Mutants of a minibinder against an SCP2 domain-containing protein

The target was an SCP2 domain-containing protein from Actinomycetota.

Target sequence: MSDFLTDAWFAEIADRAASALVPEGVALTVEQIVEGDPAIRWQLRLGPDGVELDRDPSTDPDIRITTDREAATEIRAGNVSAQRAFLGGQLRIGGDIQALMANREALAALALALGLA

Starting minibinder sequence: GKEEIEQAIEDLYEEAIEEGDEDAQNIVKRLLGGLYLAEEPPDIDDEDEVEEVVEDHFRASKIHGYNVTKEKFREVFYEVVEKVR

Folding the sequences together gives this model.
């Protein structure tokens, strides 16, 4: 896997997203923001045509997950769980939390398919 | 289990919306986010674990600028516990 947050890493995510399956009726846009200088943001849009990765998002997401750069790196490395970062305030979840929970199985499967788990 | 806790939190969120209780809405969102990310649900029959959930989430809320009291956090989470029982 290419280095985290590089163009190559995003290209690998996009390739995997092209083959990802989305359960019927699921429509959700999740934006990720990794803070830093500069901040890096992207969206994963789940819908009837599958999963789309958008690195220049212009749409309001349903869910926004914002993570400090160091915490994002540590979570990627497996040194810190997302739950622990959330409890410590380094990872933040905003937006339609009920939609997030309603689609949690689809999102978990997607995370595994994209190599983000 | 996690599913019962999730349902109780979602029920409480709908109640908080209907009542216009913004503090409860924010607390419920926090609890849902924590449950979403947790590998295992808290043991709601273990009072020490229940209080740990309250402490952890309240501590984090100070970082995020939530303007709610620990007592309100405890109240909301104990309503979750009661709905599951």
């Amino acid at each position: 896997m290419s280095d985290f947050l590089t163009d190559a890493w995003f290209a690998e995510i996009a390739d995997r997203a092209a083959s990802a399956l989305v359960p019927e009726g699921v429509a959700l846009t999740v934006e990720q923001i990794v803070e830093g200088d500069p901040a890096i943001r992207w969206q994963l849009r789940l819908g009837p045509d599958g999963v789309e990765l958008d690195r220049d998002p212009s749409t309001d997401p349903d869910i926004r997950i914002t993570t400090d750069r160091e915490a994002a790196t540590e979570i990627r490395a497996g040194n810190v769980s997302a739950q622990r970062a959330f409890l410590g305030g380094q990872l933040r979840i905003g937006g339609d939390i009920q939609a997030l929970m309603a689609n949690r199985e689809a999102l978990a499967a997607l995370a595994l398919a994209l190599g983000l788990a | 289990g996690k599913e019962e806790i999730e349902q109780a939190i979602e029920d409480l969120y709908e109640e908080a919306i209907e009542e216009g209780d913004e503090d409860a809405q924010n607390i419920v969102k926090r609890l849902l986010g924590g449950l979403y990310l947790a590998e295992e649900p808290p043991d709601i029959d273990d009072e020490d674990e229940v209080e740990e959930v309250v402490e952890d989430h309240f501590r984090a809320s100070k970082i995020h600028g939530y303007n709610v009291t620990k007592e309100k956090f405890r109240e909301v989470f104990y309503e979750v516990v009661e709905k599951v029982r």

All structures and binding effects described here were computed, and experiments would be needed to confirm them.

The first mutant, K29Y/D56L, came out behind the starting design, the initial reference, in the prediction. Binder K29 in helix 2 had rested on target I97, and binder D56 in helix 3 on target L87. The mutant could not be placed reliably on the target, and neither mutation could be singled out as the cause.

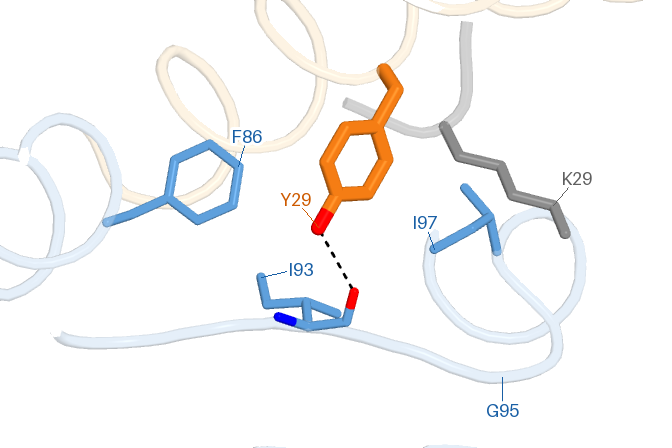
K29Y, with the old side chain in gray, the new one in orange and target F86, I93, G95 and I97 in blue. Only one of the repeated predictions is pictured each time, with dashes for its possible hydrogen bonds; the description keeps to bonds found in a majority of the models.

Y13F/D56V was also expected to be a weaker binder. It removed the hydroxyl from binder Y13, which lay in helix 1 against target Q98, and put a branched hydrocarbon at the position facing target L87. No dependable model of the complex emerged to show which change mattered.

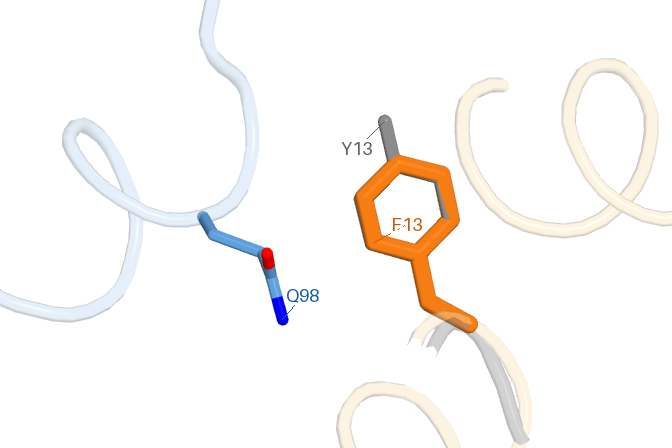
Y13F near target Q98, with the mutant overlaid on the reference pose.

E39D came out about level with the reference. This binder loop residue only grazed target Q83, and the shorter aspartate kept the charge but made no consistent contact, so there was probably little to lose.

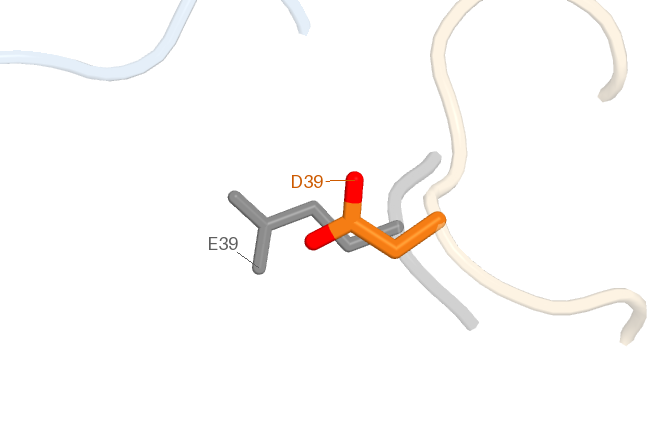
E39D, with no target residue near enough to be drawn.

The prediction put L32V/H57E behind. Binder L32 in helix 2 had touched target I97 and M101, and binder H57 in helix 3 had touched target L87. A shorter side chain at one nonpolar contact and a charge at the other could each be unfavorable, but the mutant's placement was too uncertain to tell.

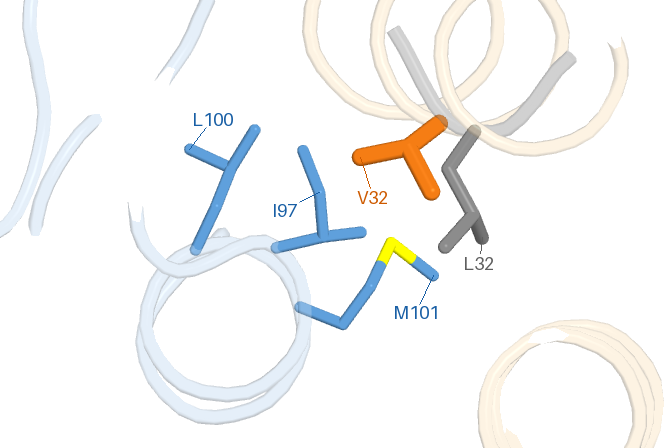
L32V with target I97, L100 and M101.

H64Y left predicted binding essentially unchanged. In binder helix 3, the histidine had met target G89 and R92, whereas tyrosine met only R92. The glycine contact therefore seemed dispensable.

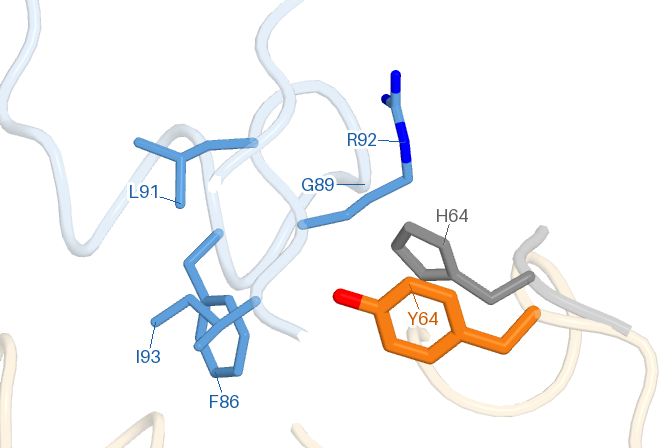
H64Y with target F86, G89, L91, R92 and I93.

Weaker binding was expected for Y13I/D56L. The original binder residues had contacted target Q98 and L87, respectively, and their replacements could not be located with confidence. Every mutant with a hydrophobic residue at binder position 56 had fallen behind, although each also carried another mutation.

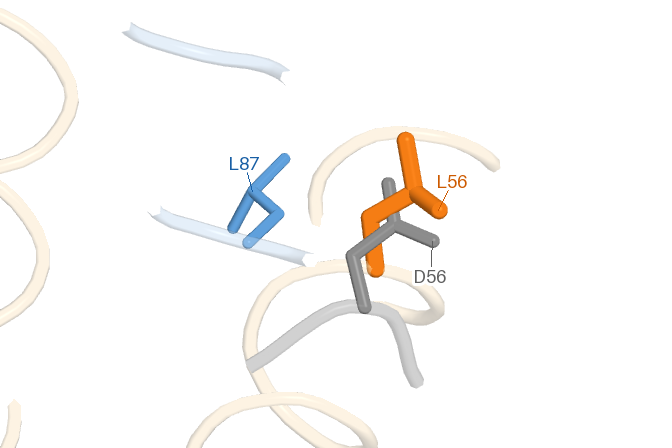
D56L beside target L87.

K29E came out neither ahead nor behind. Glutamate only brushed target I97, where lysine had packed against it. Elsewhere, the backbone of binder G34 gained a hydrogen bond to target Q83, while binder R30 lost its bond to the backbone of target F86. A positive charge at position 29 appeared unnecessary.

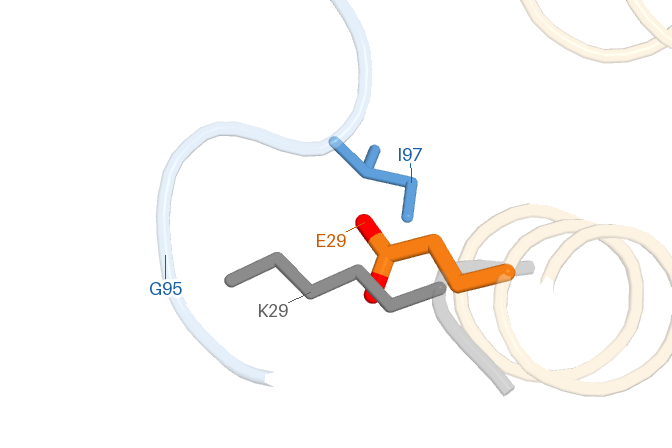
K29E near target G95 and I97.

G33I came out ahead in the prediction and replaced the starting design as the reference. With no side chain, the glycine in binder helix 2 had scarcely reached target F86, I93 and I97. Isoleucine packed against them, probably filling a hydrophobic gap and perhaps also steadying the helix. The hydrogen bonds of binder G34 and R30 changed just as they had in K29E, where no benefit followed, so the new packing was the likelier explanation.

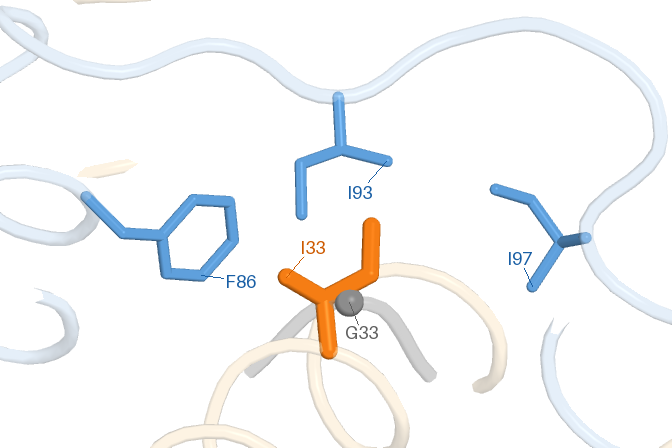
G33I with target F86, I93 and I97.

R30K/L37N fell far behind the new reference in the prediction. In binder helix 2, R30 had leaned on target F86, and L37 had covered target A82, Q83, F86 and I93. A polar asparagine plausibly suited that largely nonpolar patch poorly, but its effect was not isolated, and the mutant had no reliable bound arrangement.

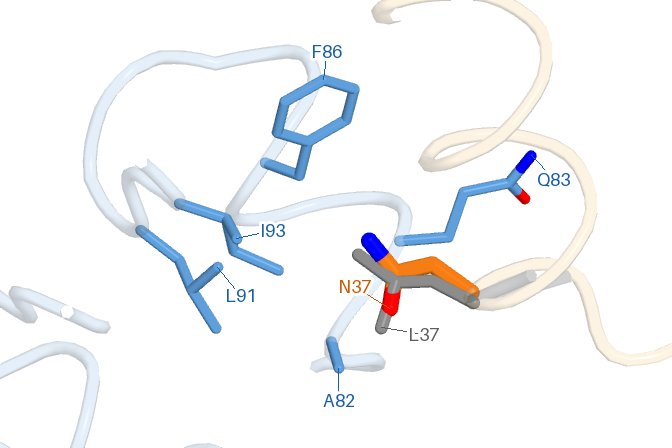
L37N overlaid on the reference pose, with target A82, Q83, F86, L91 and I93.

Y36F was expected to bind about as well as the reference. The ring in binder helix 2 stayed against target R104 and also reached target L100. The tyrosine hydroxyl apparently contributed little in this background.

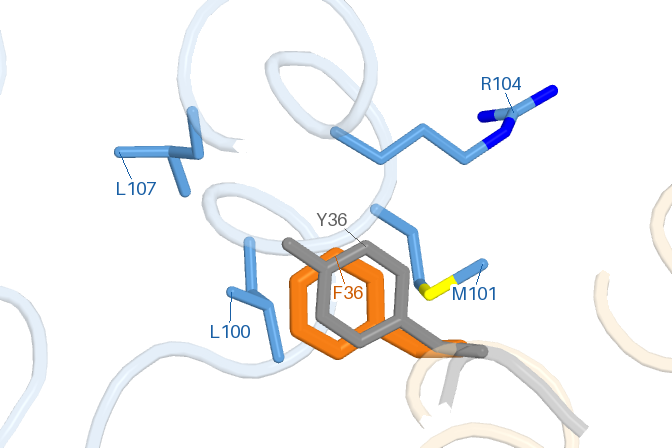
Y36F with target L100, M101, R104 and L107.

E6H made no appreciable difference to the prediction. The glutamate in binder helix 1 had formed a salt bridge with target R104. Histidine hydrogen-bonded to that arginine and also touched target M101, while binder E3 gained a salt bridge to R104, which may have compensated.

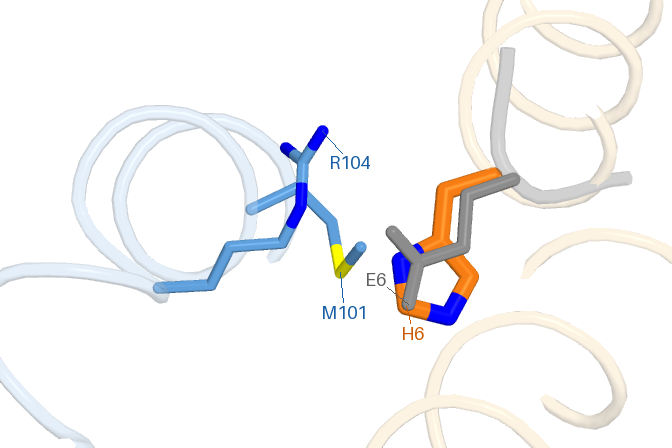
E6H beside target M101 and R104.

L32F/A60V was expected to be a much stronger binder and became the reference. Binder L32 had contacted only target M101 in the preceding reference, whereas the broader phenylalanine spanned target L100, M101 and R104. In binder helix 3, valine added target F86 to the contact that alanine had made with L87. Binder Q7 also gained a hydrogen bond to target R104, binder Y36 bonded to that residue's backbone, and binder Y13 reached target I97. This mutant alone could not apportion the gain between its mutations.

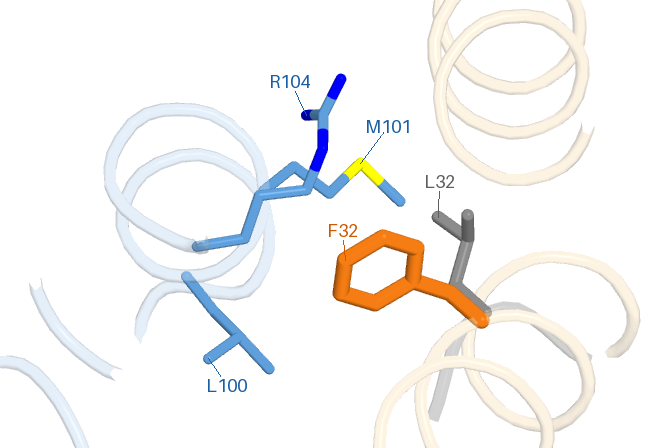
L32F with target L100, M101 and R104.

F32I/I33D came out far behind in the prediction. Isoleucine at binder position 32 touched target I97 and M101 but gave up L100 and R104, and binder Q7 and Y36 lost their hydrogen bonds to that arginine. Aspartate at position 33 lost target I97 and set a carboxylate against target F86 and I93. Both losing the ring and shielding a charge from water were plausible costs.

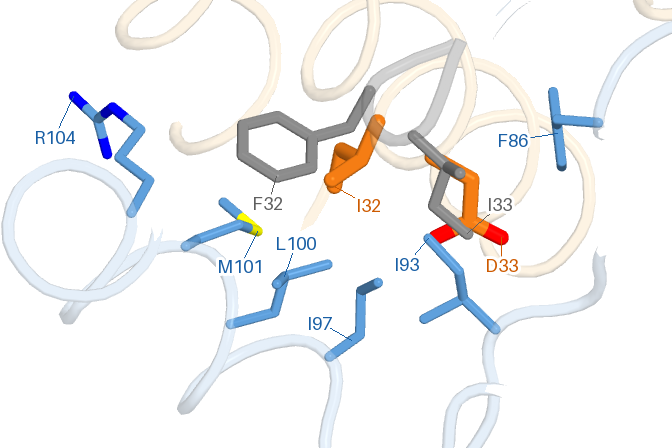
F32I/I33D with target F86, I93, I97, L100, M101 and R104.

The single mutant F32M was expected to be a weaker binder. Like isoleucine, methionine lay on target I97 and M101 and missed L100 and R104. Binder Y36 picked up target L100 and M101, but binder Q7 lost its hydrogen bond and binder E10 its contact with M101. Hydrophobicity alone thus seemed insufficient at position 32, where a flat, rigid ring probably fitted better.

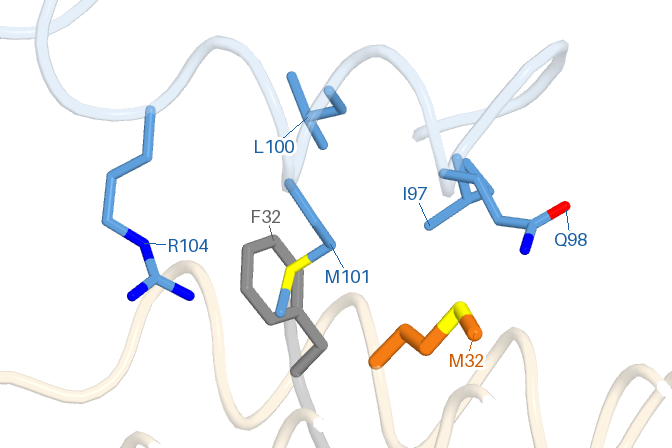
F32M with target I97, Q98, L100, M101 and R104.

K29V/H64W roughly tied with the reference. Valine kept the contact with target I97, and tryptophan added target G89 to the existing contact with R92. Binder Q7 lost its bond to target R104, and binder I33 its contact with target I97, without an evident net cost.

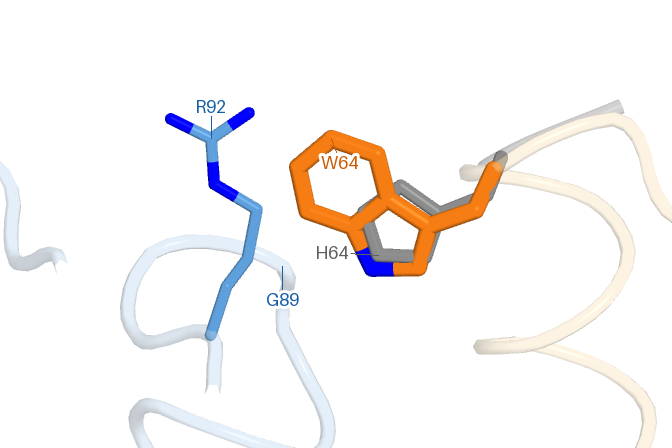
H64W near target G89 and R92.

Predicted binding also held steady with K29T. Threonine rested on target I97 as lysine had, and the same contacts of binder Q7 and I33 disappeared. Together with K29E, this suggested that position 29 tolerated changes in both charge and length.

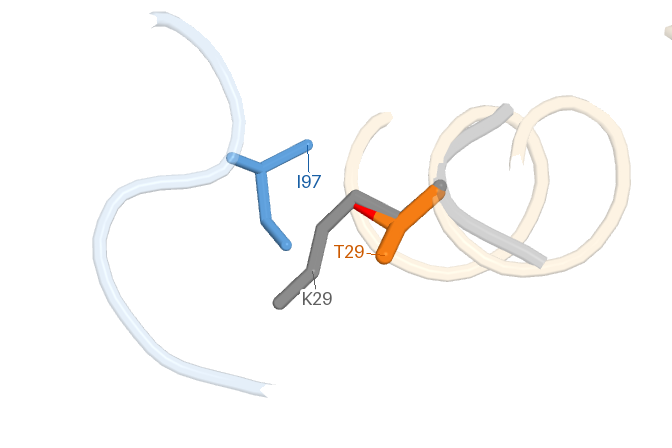
K29T beside target I97.

The prediction placed I33F/D56E behind the reference. Phenylalanine kept the isoleucine's contacts with target F86, I93 and I97 and added L100, while glutamate stayed on target L87 and formed a salt bridge with target R84. These added contacts did not explain the outcome, although the ring may have been too bulky for the site.

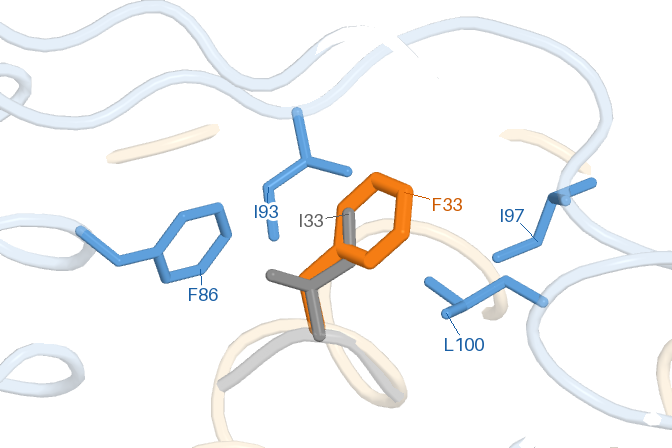
I33F with target F86, I93, I97 and L100.

V60A, a return to the starting residue, came out ahead in the prediction and was carried forward. Alanine kept target L87 and gave up F86. Binder E3 gained a salt bridge to target R104, while binder Y13 lost target I97 and binder Y36 its bond to the R104 backbone. The contacts offered no clear explanation, though alanine generally suits a helix better than valine. The comparison did assign the earlier gain of L32F/A60V to L32F.

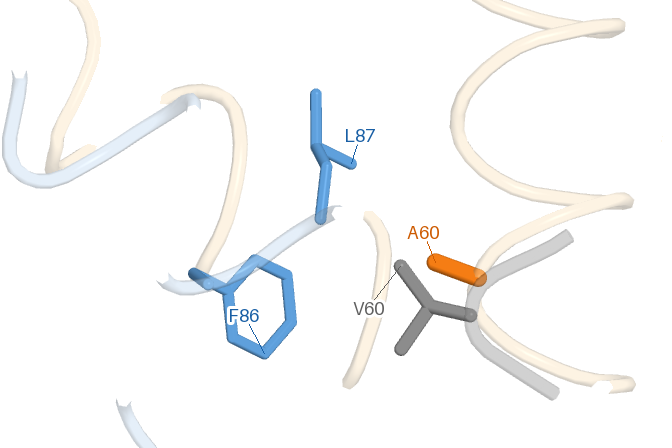
V60A near target F86 and L87.

E6L/R30I was expected to be a stronger binder and became the reference. Leucine at binder position 6 remained against target R104 without the salt bridge, while binder E3 and E10 paired with that arginine. Isoleucine at position 30 packed against target F86, which binder R30 had only skimmed. Binder Y13 regained target I97 and binder H64 reached F86, whereas binder D56 left target L87. Fuller nonpolar coverage of F86 was a plausible cause, but neither mutation was tested alone.

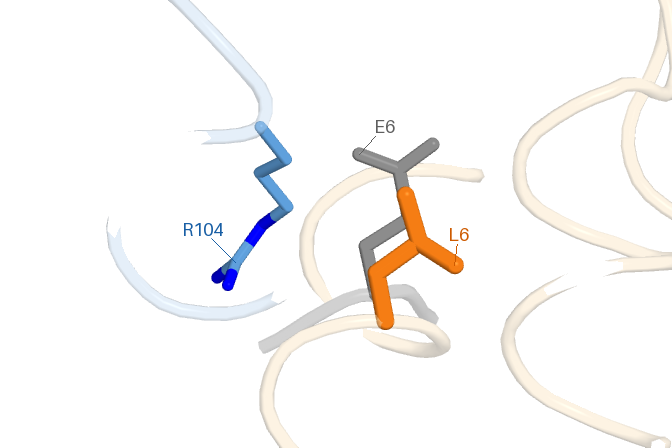
E6L beside target R104.

The best design overall carried E6L/R30I/L32F/G33I. It came out far ahead of the starting design in the prediction, and its interface was modelled with confidence.

Final sequence: GKEEILQAIEDLYEEAIEEGDEDAQNIVKILFIGLYLAEEPPDIDDEDEVEEVVEDHFRASKIHGYNVTKEKFREVFYEVVEKVR

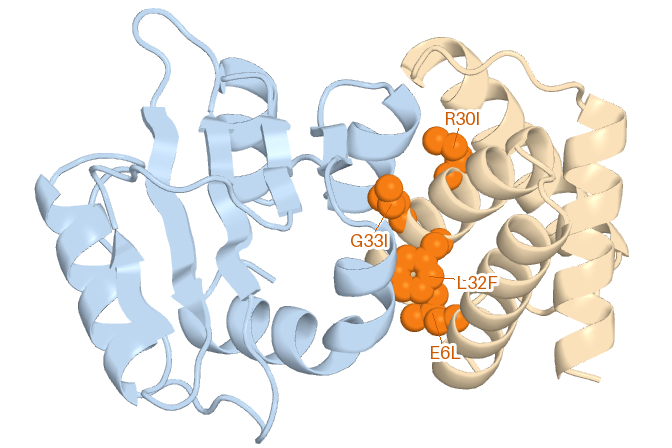
The final complex, with the target in pale blue, the binder in pale orange and the side chains that differ from the start as orange spheres.

Overall, the predictions favored a hydrophobic face on binder helix 2. The clearest preferences were an aromatic ring at position 32, against target L100, M101 and R104, and isoleucine at position 33, against target F86, I93 and I97. Leucine at 37 and isoleucine at 30, both touching target F86, were supported only by double mutants. Around this core, the best model used binder E3, Q7 and E10 as polar partners for target R104, binder Y13 to cover target I97, Q98 and M101, and binder H57 and a small A60 against target L87. Binder positions 29, 36, 39 and 64 accepted some substitutions without predicted benefit. The predictions disfavored replacing the ring at 32 with an aliphatic chain or enlarging alanine at 60 to valine. Less certainly, because the mutations came in pairs, they also argued against a charge or a bulky ring at 33, a polar residue at 37 and hydrophobic residues at 56.